The target was an HTH luxR-type domain-containing protein from Arachidicoccus, and the binder was a minibinder of 80 residues.

Target sequence: MDEHYVENNRLLALISNSDESAFEKLFFMYKNLVYSIALAYTESQADAEEIVQDVFSRIWNYRHNLGAIKNFSAWINTVTRNRSLTILKKRAIEYQRKEDYLSSYFHKETNSTEQYIEDKELQILFEDMLNRLSPQQRKIFELSRIQGQDRKTIAKNLGLSQATVSAHLTIALRTVRTFLYNSSNKIVTCLFALFLFAGKYFF

Starting binder sequence: MRRSFSFSDFKNPFDFLQFLFDVIIDDDDDNEELKFVEREFLKLKREYEREKKRLGKPPFSASFMAKGMQVLFLLLKALQ

The two are predicted to dock like this:
Amino acid sequence: MDEHYVENNRLLALISNSDESAFEKLFFMYKNLVYSIALAYTESQADAEEIVQDVFSRIWNYRHNLGAIKNFSAWINTVTRNRSLTILKKRAIEYQRKEDYLSSYFHKETNSTEQYIEDKELQILFEDMLNRLSPQQRKIFELSRIQGQDRKTIAKNLGLSQATVSAHLTIALRTVRTFLYNSSNKIVTCLFALFLFAGKYFF
Amino acid sequence: MRRSFSFSDFKNPFDFLQFLFDVIIDDDDDNEELKFVEREFLKLKREYEREKKRLGKPPFSASFMAKGMQVLFLLLKALQ
């Protein structure tokens, strides 16, 4: 495990500065390990190849935060396992036994309080999103995207030109898209929880 | 016009996916990657509605969980 400790830290520092050659070297150091773990979980060469690409894409996409990783070998094992379990959830129609494993893993923590907490998490996420907008942008965004009003109606009701409404909406959409990208882990968790809790309580 | 929205109305994951697409996709947006993901969402939505009609109830199966998570992954990748 720690045989690569010094080299890992050197490569991660270079990668955090967008060094593509260092990233390629890290890929070749770890691709076979990631593949072997993924293959053991999924029993599918195609899925294991996809997981390799996903894991290394995640490393590159979050490269500016890699300095916080204290033990990269342990971290990449954990990420690979978690991504493999995610693909098994995608394949859950294949095996009742694998579905029972996933359900058992999550059922230990499921109750009415957990359902309430997940609903509150969505409310907090949405309010955080809206708080990134100026008051006028928020109002136009809510009228357009939440209430479904067209830009002509919004302009008339607010006493603005359609060009002004469109300009505010363009900025608001860019802001919201950036927020959701930066909140991707929360969004994934919320959707996954909705699948699990909705299935448990409404079937 | 869309209905008023309440976060307590997220009782099924396709309502959450629909919310994300309603919030993010503008009809005037020419972003080709977002348009591709929207087409994939609409395919899944059609499949969901067809299966819902066949069963007489919302289908919450491992297949729809896997497909729903894939659509979300595509969306988040397109926002990158």
């Amino acid at each position: 495990m720690d045989e690569h400790y010094v080299e890992n830290n050197r490569l991660l520092a270079l990668i955090s500065n967008s060094d593509e050659s260092a990233f390629e070297k890290l890929f070749f150091m770890y691709k076979n390990l990631v593949y072997s773990i993924a293959l053991a979980y999924t029993e599918s060469q195609a899925d294991a190849e996809e997981i390799v690409q996903d894991v290394f894409s995640r490393i590159w996409n979050y490269r500016h935060n890699l300095g916080a990783i204290k033990n990269f070998s342990a971290w990449i094992n954990t990420v690979t396992r978690n991504r493999s379990l995610t693909i098994l959830k995608k394949r859950a129609i294949e095996y009742q036994r694998k579905e029972d494993y996933l359900s058992s893993y999550f059922h230990k923590e499921t109750n009415s309080t957990e359902q309430y907490i997940e609903d509150k998490e969505l409310q907090i996420l949405f309010e955080d999103m809206l708080n990134r907008l100026s008051p006028q942008q928020r109002k136009i965004f809510e009228l357009s995207r939440i209430q479904g009003q067209d830009r002509k109606t919004i302009a008339k009701n607010l006493g603005l030109s359609q060009a002004t409404v469109s300009a505010h909406l363009t900025i608001a959409l860019r802001t919201v898209r950036t927020f959701l990208y930066n909140s991707s882990n929360k969004i994934v968790t919320c959707l996954f929880a909705l699948f699990l809790f909705a299935g448990k309580y409404f079937f | 016009m869309r209905r008023s929205f309440s976060f307590s109305d997220f009782k099924n994951p396709f309502d959450f996916l629909q919310f994300l697409f309603d919030v993010i996709i503008d009809d005037d947006d020419d972003n080709e990657e977002l348009k591709f993901v929207e087409r994939e969402f609409l395919k899944l939505k059609r499949e969901y509605e067809r299966e819902k009609k066949r069963l007489g109830k919302p289908p919450f199966s491992a297949s729809f969980m896997a497909k729903g998570m894939q659509v979300l992954f595509l969306l988040l990748k397109a926002l990158q």

The site was largely helical. Its nonpolar part included the target's Leu122, Phe126, Phe141, Ile187, Leu191, Leu194 and Phe195, and its basic part Arg145, Arg151 and Arg177. The binder met the former mainly with its N-terminal loop and first and third helices, and the latter with the end of its first helix and the acidic loop that followed. All structures and outcomes described here were computed by modelling, and none was verified by measurement.

Each variant was compared with the baseline, the best design up to that point. All mutations were in the binder, and residues numbered above 80 belonged to the target.

The V23L variant showed improved predicted binding. In the binder's first helix, Val23 had touched Phe141, whereas Leu23 reached Met129 as well, with a shift in the binder's placement. The extra carbon probably let the side chain fill more of this nonpolar patch while remaining flexible. V23L entered the baseline.

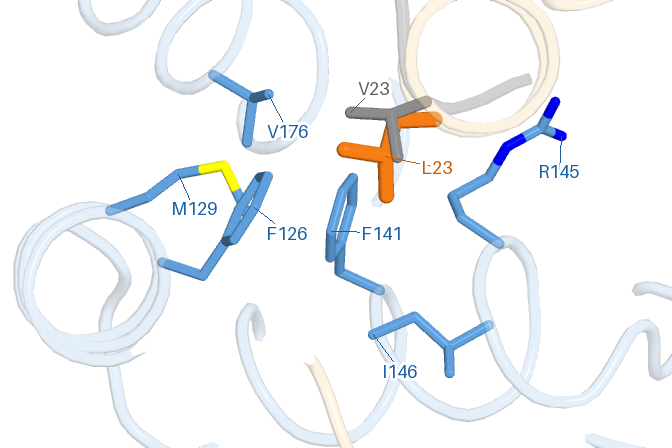
V23L near the target's Met129 and Phe141, with the old side chain in gray, the new one in orange and target residues in blue. The close-ups each come from a single predicted structure, whose polar contacts are dashed; the text follows the consensus of the predictions, so the two can differ.

R3A + L79I + Q80P was expected to weaken binding and was set aside. Arg3 had no consistent partner, and Ala3 only grazed Ile146. In the third helix, Ile79 kept leucine's contact with Arg177. Proline at the C-terminus, however, lost the hydrogen bond and packing between Gln80 and Tyr181. That was a plausible cost, although the binder also moved and its Leu34 left Arg177.

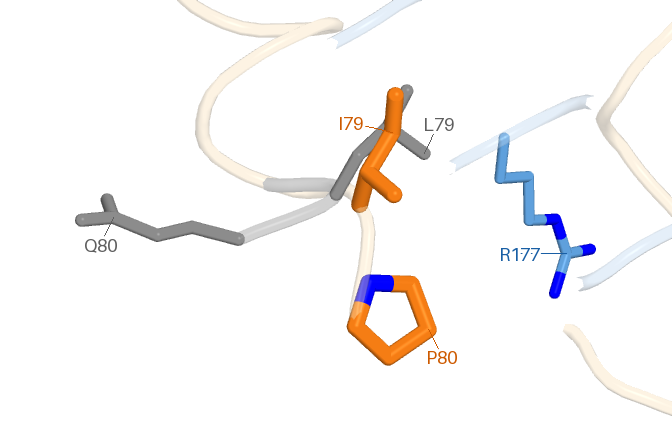
L79I and Q80P with the target's Arg177, the old binder overlaid on the new pose.

The F10Y + A66I + L76A variant looked like a much poorer binder in the model and was dropped. The loop residue Phe10 had lain against Leu122 and Leu194, but tyrosine held neither, perhaps because its hydroxyl suited them poorly. In the third helix, Ala76 barely reached Ser184, which leucine had covered. The previously free position 66 now met the target's Glu20 and Phe23 as the binder shifted. No single mutation could be blamed.

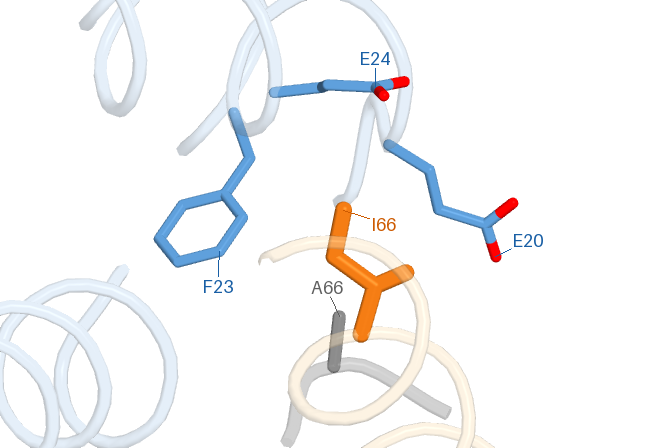
A66I beside the target's Glu20, Phe23 and Glu24, the old binder overlaid on the new pose.

Under M65I, predicted affinity held steady, and the baseline kept methionine. In the third helix, Met65 had touched Phe192 and Phe195. Isoleucine retained Phe195 and, in an adjusted placement, traded Phe192 for Leu88. One nonpolar contact apparently stood in for another.

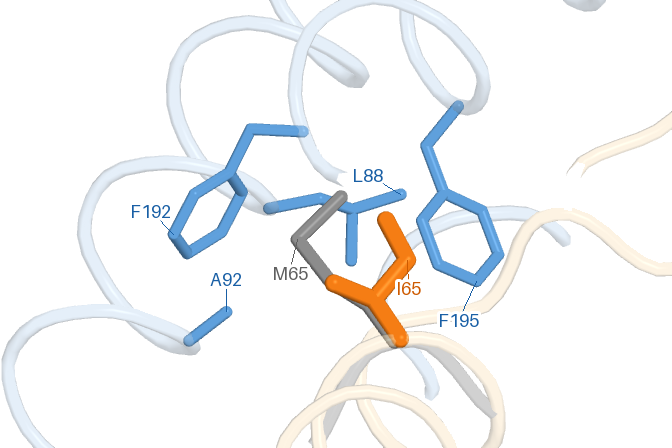
M65I among the target's Leu88, Phe192 and Phe195, the old binder overlaid on the new pose.

The R2K + L17W + M65D variant showed reduced binding in the model and was not kept. Lys2 lacked the salt bridge that Arg2 had made with Glu127, while Trp17 still met Leu191 as leucine had. Asp65 touched Leu196 instead of Phe192 and Phe195. A carboxylate would be a poor partner for those rings, which could explain why this position tolerated isoleucine, but the effect of M65D was not isolated.

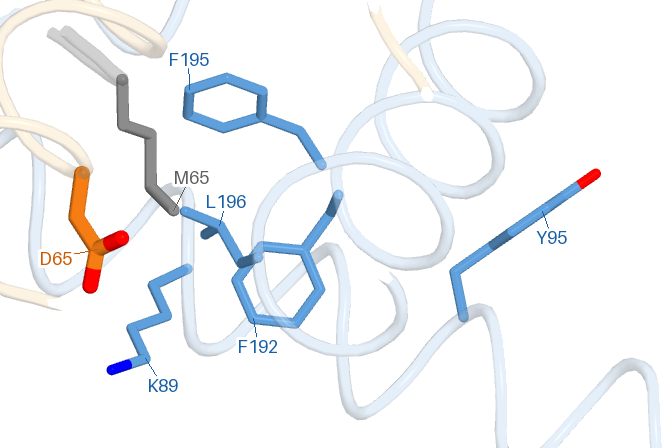
M65D near the target's Phe192, Phe195 and Leu196.

L23Y + K57M was expected to weaken binding greatly, and the baseline stood. Tyr23 touched Ile146 instead of Met129 and Phe141, suggesting that a rigid, hydroxyl-bearing ring could not settle where leucine had. In a binder loop, Met57 also gave up the contact between Lys57 and Phe202, so either mutation could have contributed.

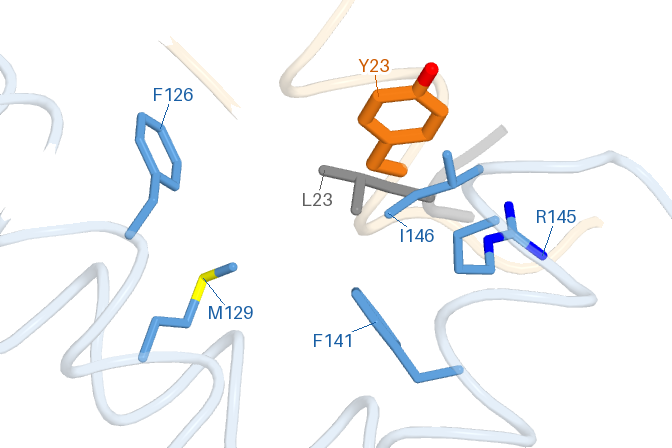
L23Y with the target's Met129, Phe141 and Ile146.

The P13E + F19N + L20I variant looked far worse than the baseline in the prediction and was discarded. All three mutations lay in the first helix. Glu13 kept proline's contact with Leu194 but lost Phe195, Asn19 let go of Phe126, and Ile20 lost even leucine's faint contact with Phe126 and Ile187. Putting charged and polar groups on this hydrophobic face probably removed useful burial.

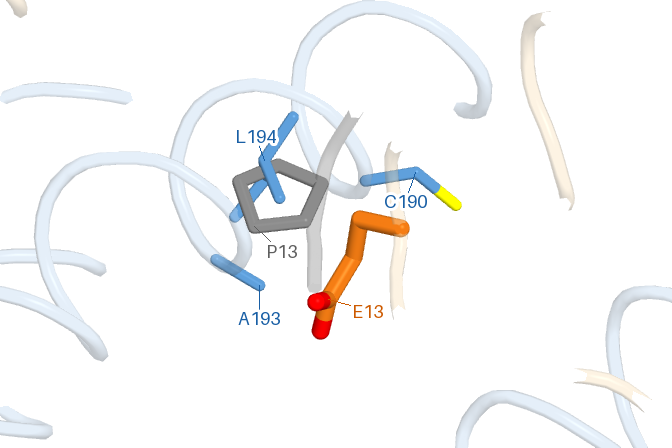
P13E near the target's Cys190, Ala193 and Leu194, the old binder overlaid on the new pose.

Under L23N + F60L + L76I, computed affinity fell sharply, and the variant was rejected. The binder could not be placed reliably, so its new contacts were unknown. The mutations altered the partners of Met129 and Phe141 (Leu23), Gly199 and Phe203 (the loop residue Phe60), and Ser184 (Leu76). A polar amide at position 23 was a reasonable suspect, though an unproven one.

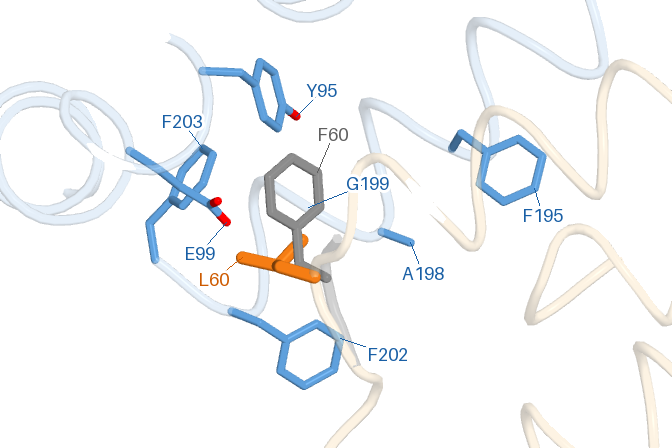
F60L near the target's Gly199, Phe202 and Phe203, the variant overlaid on the earlier design's pose.

The A62P variant showed essentially unchanged predicted binding and was not adopted. Neither alanine nor proline at this third-helix position made lasting contact with the target. Proline is often tolerated near the start of a helix, which may explain why it cost nothing evident here.

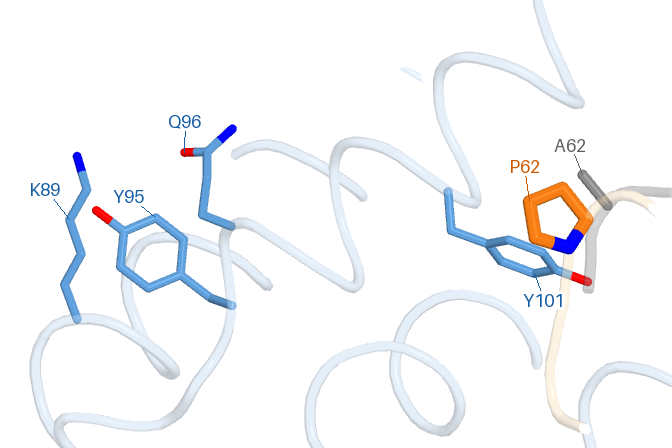
A62P with the target's Lys89, Tyr95, Gln96 and Tyr101.

F5K was expected to leave binding about as it was, so Phe5 stayed. In the N-terminal loop, lysine touched Phe126 just as phenylalanine had, although the binder moved somewhat. Its methylene chain could presumably supply the contact while its charge remained in water.

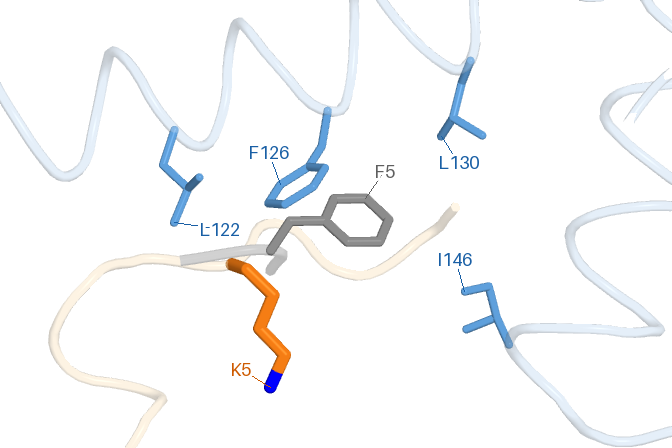
F5K near the target's Leu122, Phe126 and Ile146.

The F7Y + L23Q + D26V variant looked like a much weaker binder in the model and went no further. It bound in a different arrangement. Phe7 had nestled among residues including Glu118, Asp119 and Leu194, with a backbone hydrogen bond to Asp119, but Tyr7 lay against Ala198 and Lys200. Gln23 left Met129 and Phe141 to hydrogen-bond with Arg81. In the acidic loop, Val26 lost aspartate's salt bridge to Arg151 and its contact with Leu173. The combined loss of these anchors probably undid the original fit.

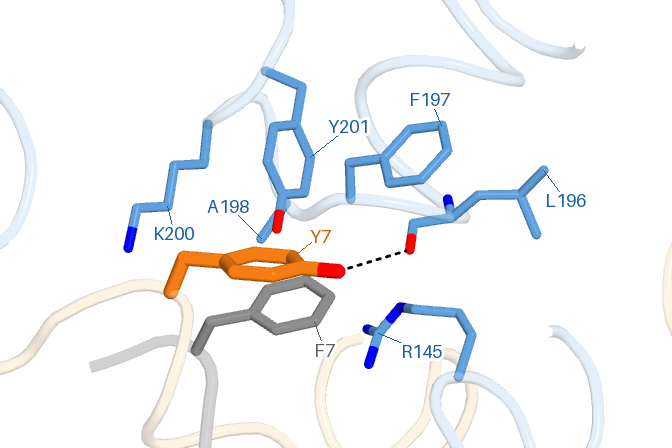
F7Y near the target's Ala198 and Lys200, the old binder overlaid on the new pose.

Under F14W + F19Y + I24Y, predicted affinity dropped steeply, leaving the baseline in place. These mutations enlarged side chains along the first helix, and the binder again adopted another arrangement. Trp14 preserved the contact with Phe195, but Tyr19 lost Phe126, and Tyr24 lost both the packing and the backbone hydrogen bond that Ile24 had made with Arg177. The added bulk may have been more than this face could accommodate.

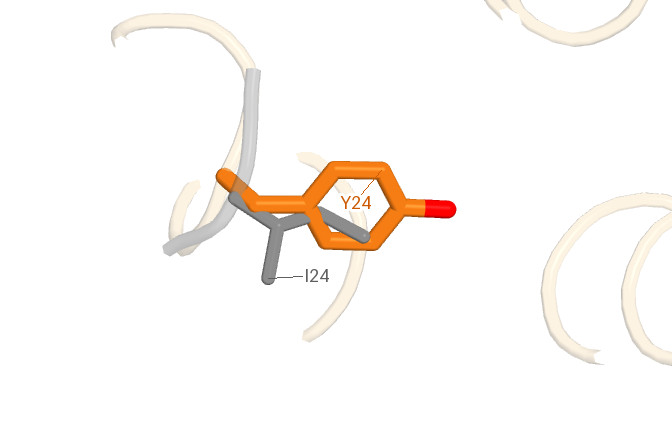
I24Y with no target residue close enough to be drawn, the old binder overlaid on the new pose.

The I24V + F60Y variant showed stronger predicted binding and became the baseline. The smaller Val24 retained the packing and backbone hydrogen bond with Arg177. Tyr60 stayed against Gly199 but lost phenylalanine's contact with Phe203. These contacts did not explain the gain, and neither mutation was tested alone.

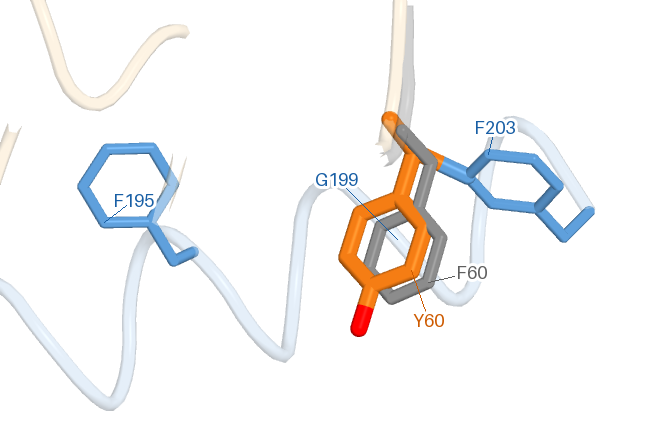
F60Y near the target's Phe195, Gly199 and Phe203, the old binder overlaid on the new pose.

I25V + D29E + A62P was expected to improve binding, and all three mutations were carried forward. In the acidic loop, Val25 kept the backbone hydrogen bond to Arg145, and Glu29 kept the salt bridge to Arg177. Pro62 remained clear of the target, while the binder's Phe7 picked up Gln115. Since A62P alone had been neutral on the earlier baseline, the loop mutations were the likelier source. Glutamate's longer reach might have eased the ion pair, but the contacts did not establish this.

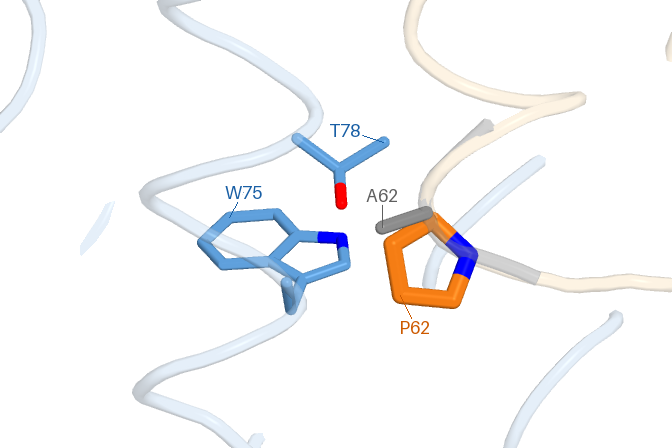
A62P with the target's Trp75 and Thr78, the old binder overlaid on the new pose.

The F73V variant looked neither better nor worse in the model, and Phe73 was retained. This third-helix residue had touched Val188, whereas valine met the target's Ala40 in a shifted complex. The binder's Met65 also gained the target's Leu33. The ring appeared dispensable, perhaps because the new contacts compensated.

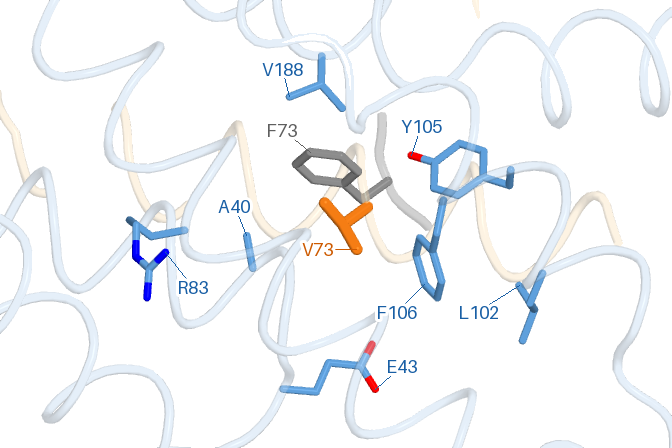
F73V with the target's Ala40, Glu43 and Val188.

Under L20W, predicted affinity went down markedly, so leucine stayed. Leu20 had only brushed Phe126 and Ile187, while tryptophan pressed against Leu125, Leu180 and Ile187. The binder shifted, and its Phe7 lost Gln115. The indole probably wedged the first helix away from its preferred position, so more extensive contact at one residue gave a poorer fit overall.

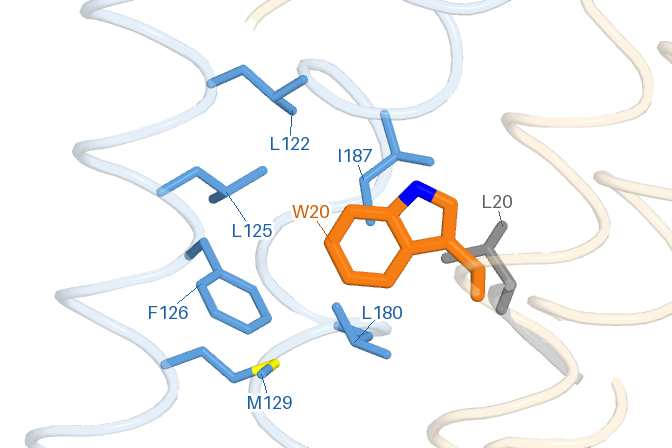
L20W among the target's Leu125, Phe126, Leu180 and Ile187.

The L23F + D26V + L76N variant showed greatly reduced predicted binding and was not retained. No trustworthy bound arrangement emerged. The mutations replaced the leucine that had met Met129 and Phe141, removed a charge paired with Arg151, and made the partner of Ser184 polar. Each position had been changed in other poorly faring combinations, but their separate shares remained unknown.

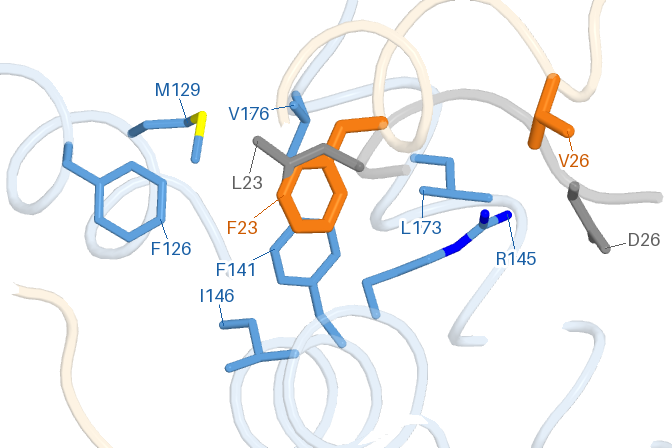
L23F and D26V with the target's Met129, Phe141, Arg145 and Leu173.

The best design carried V23L + I24V + I25V + D29E + F60Y + A62P. It was predicted to bind far better than the starting design, with a confidently modelled interface.

Final binder sequence: MRRSFSFSDFKNPFDFLQFLFDLVVDDDEDNEELKFVEREFLKLKREYEREKKRLGKPPYSPSFMAKGMQVLFLLLKALQ

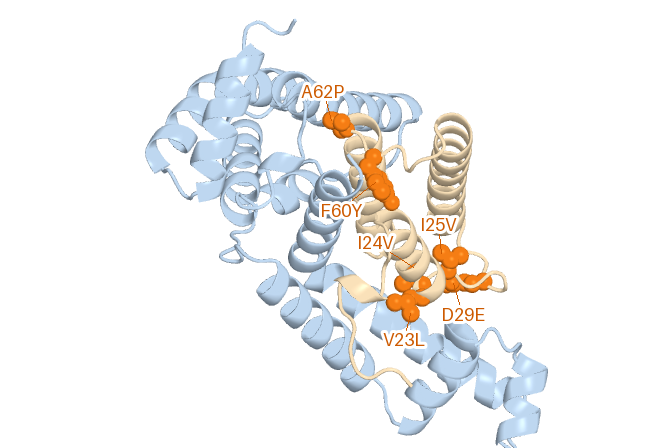
The final complex, with the target in pale blue, the binder in pale orange and side chains that differ from the start as orange spheres.

The predictions favored a broad hydrophobic face of well-fitted side chains. The binder's Phe7, Phe10, Pro13, Phe16 and Phe19 together covered Leu122, Phe126, Leu194 and Phe195, while Leu17, Met65, Met69 and Leu72 served the stretch from Ile187 to Phe195. Leucine at position 23, against Met129 and Phe141, was the only gain traced to a single mutation. Valine suited position 24 beside Arg177, and an aromatic ring at position 60 lay near Phe202 and Phe203.

At the basic part of the site, the models favored acidic residues, with the binder's Asp26 and Asp28 facing Arg151 and its Glu29 facing Arg177. Backbone hydrogen bonds from positions 22, 24 and 25 engaged Arg145 and Arg177, and Gln80 bonded to Tyr181. Positions 5, 62, 65 and 73 each tolerated a substitution.

The clearest thing to avoid was tryptophan at position 20. On the weaker evidence of combined mutations, the predictions also disfavored polar or aromatic residues at 23, charge at 13 or 65, loss of the acid at 26, and replacement of Phe7, Phe10, Phe19 or Leu76.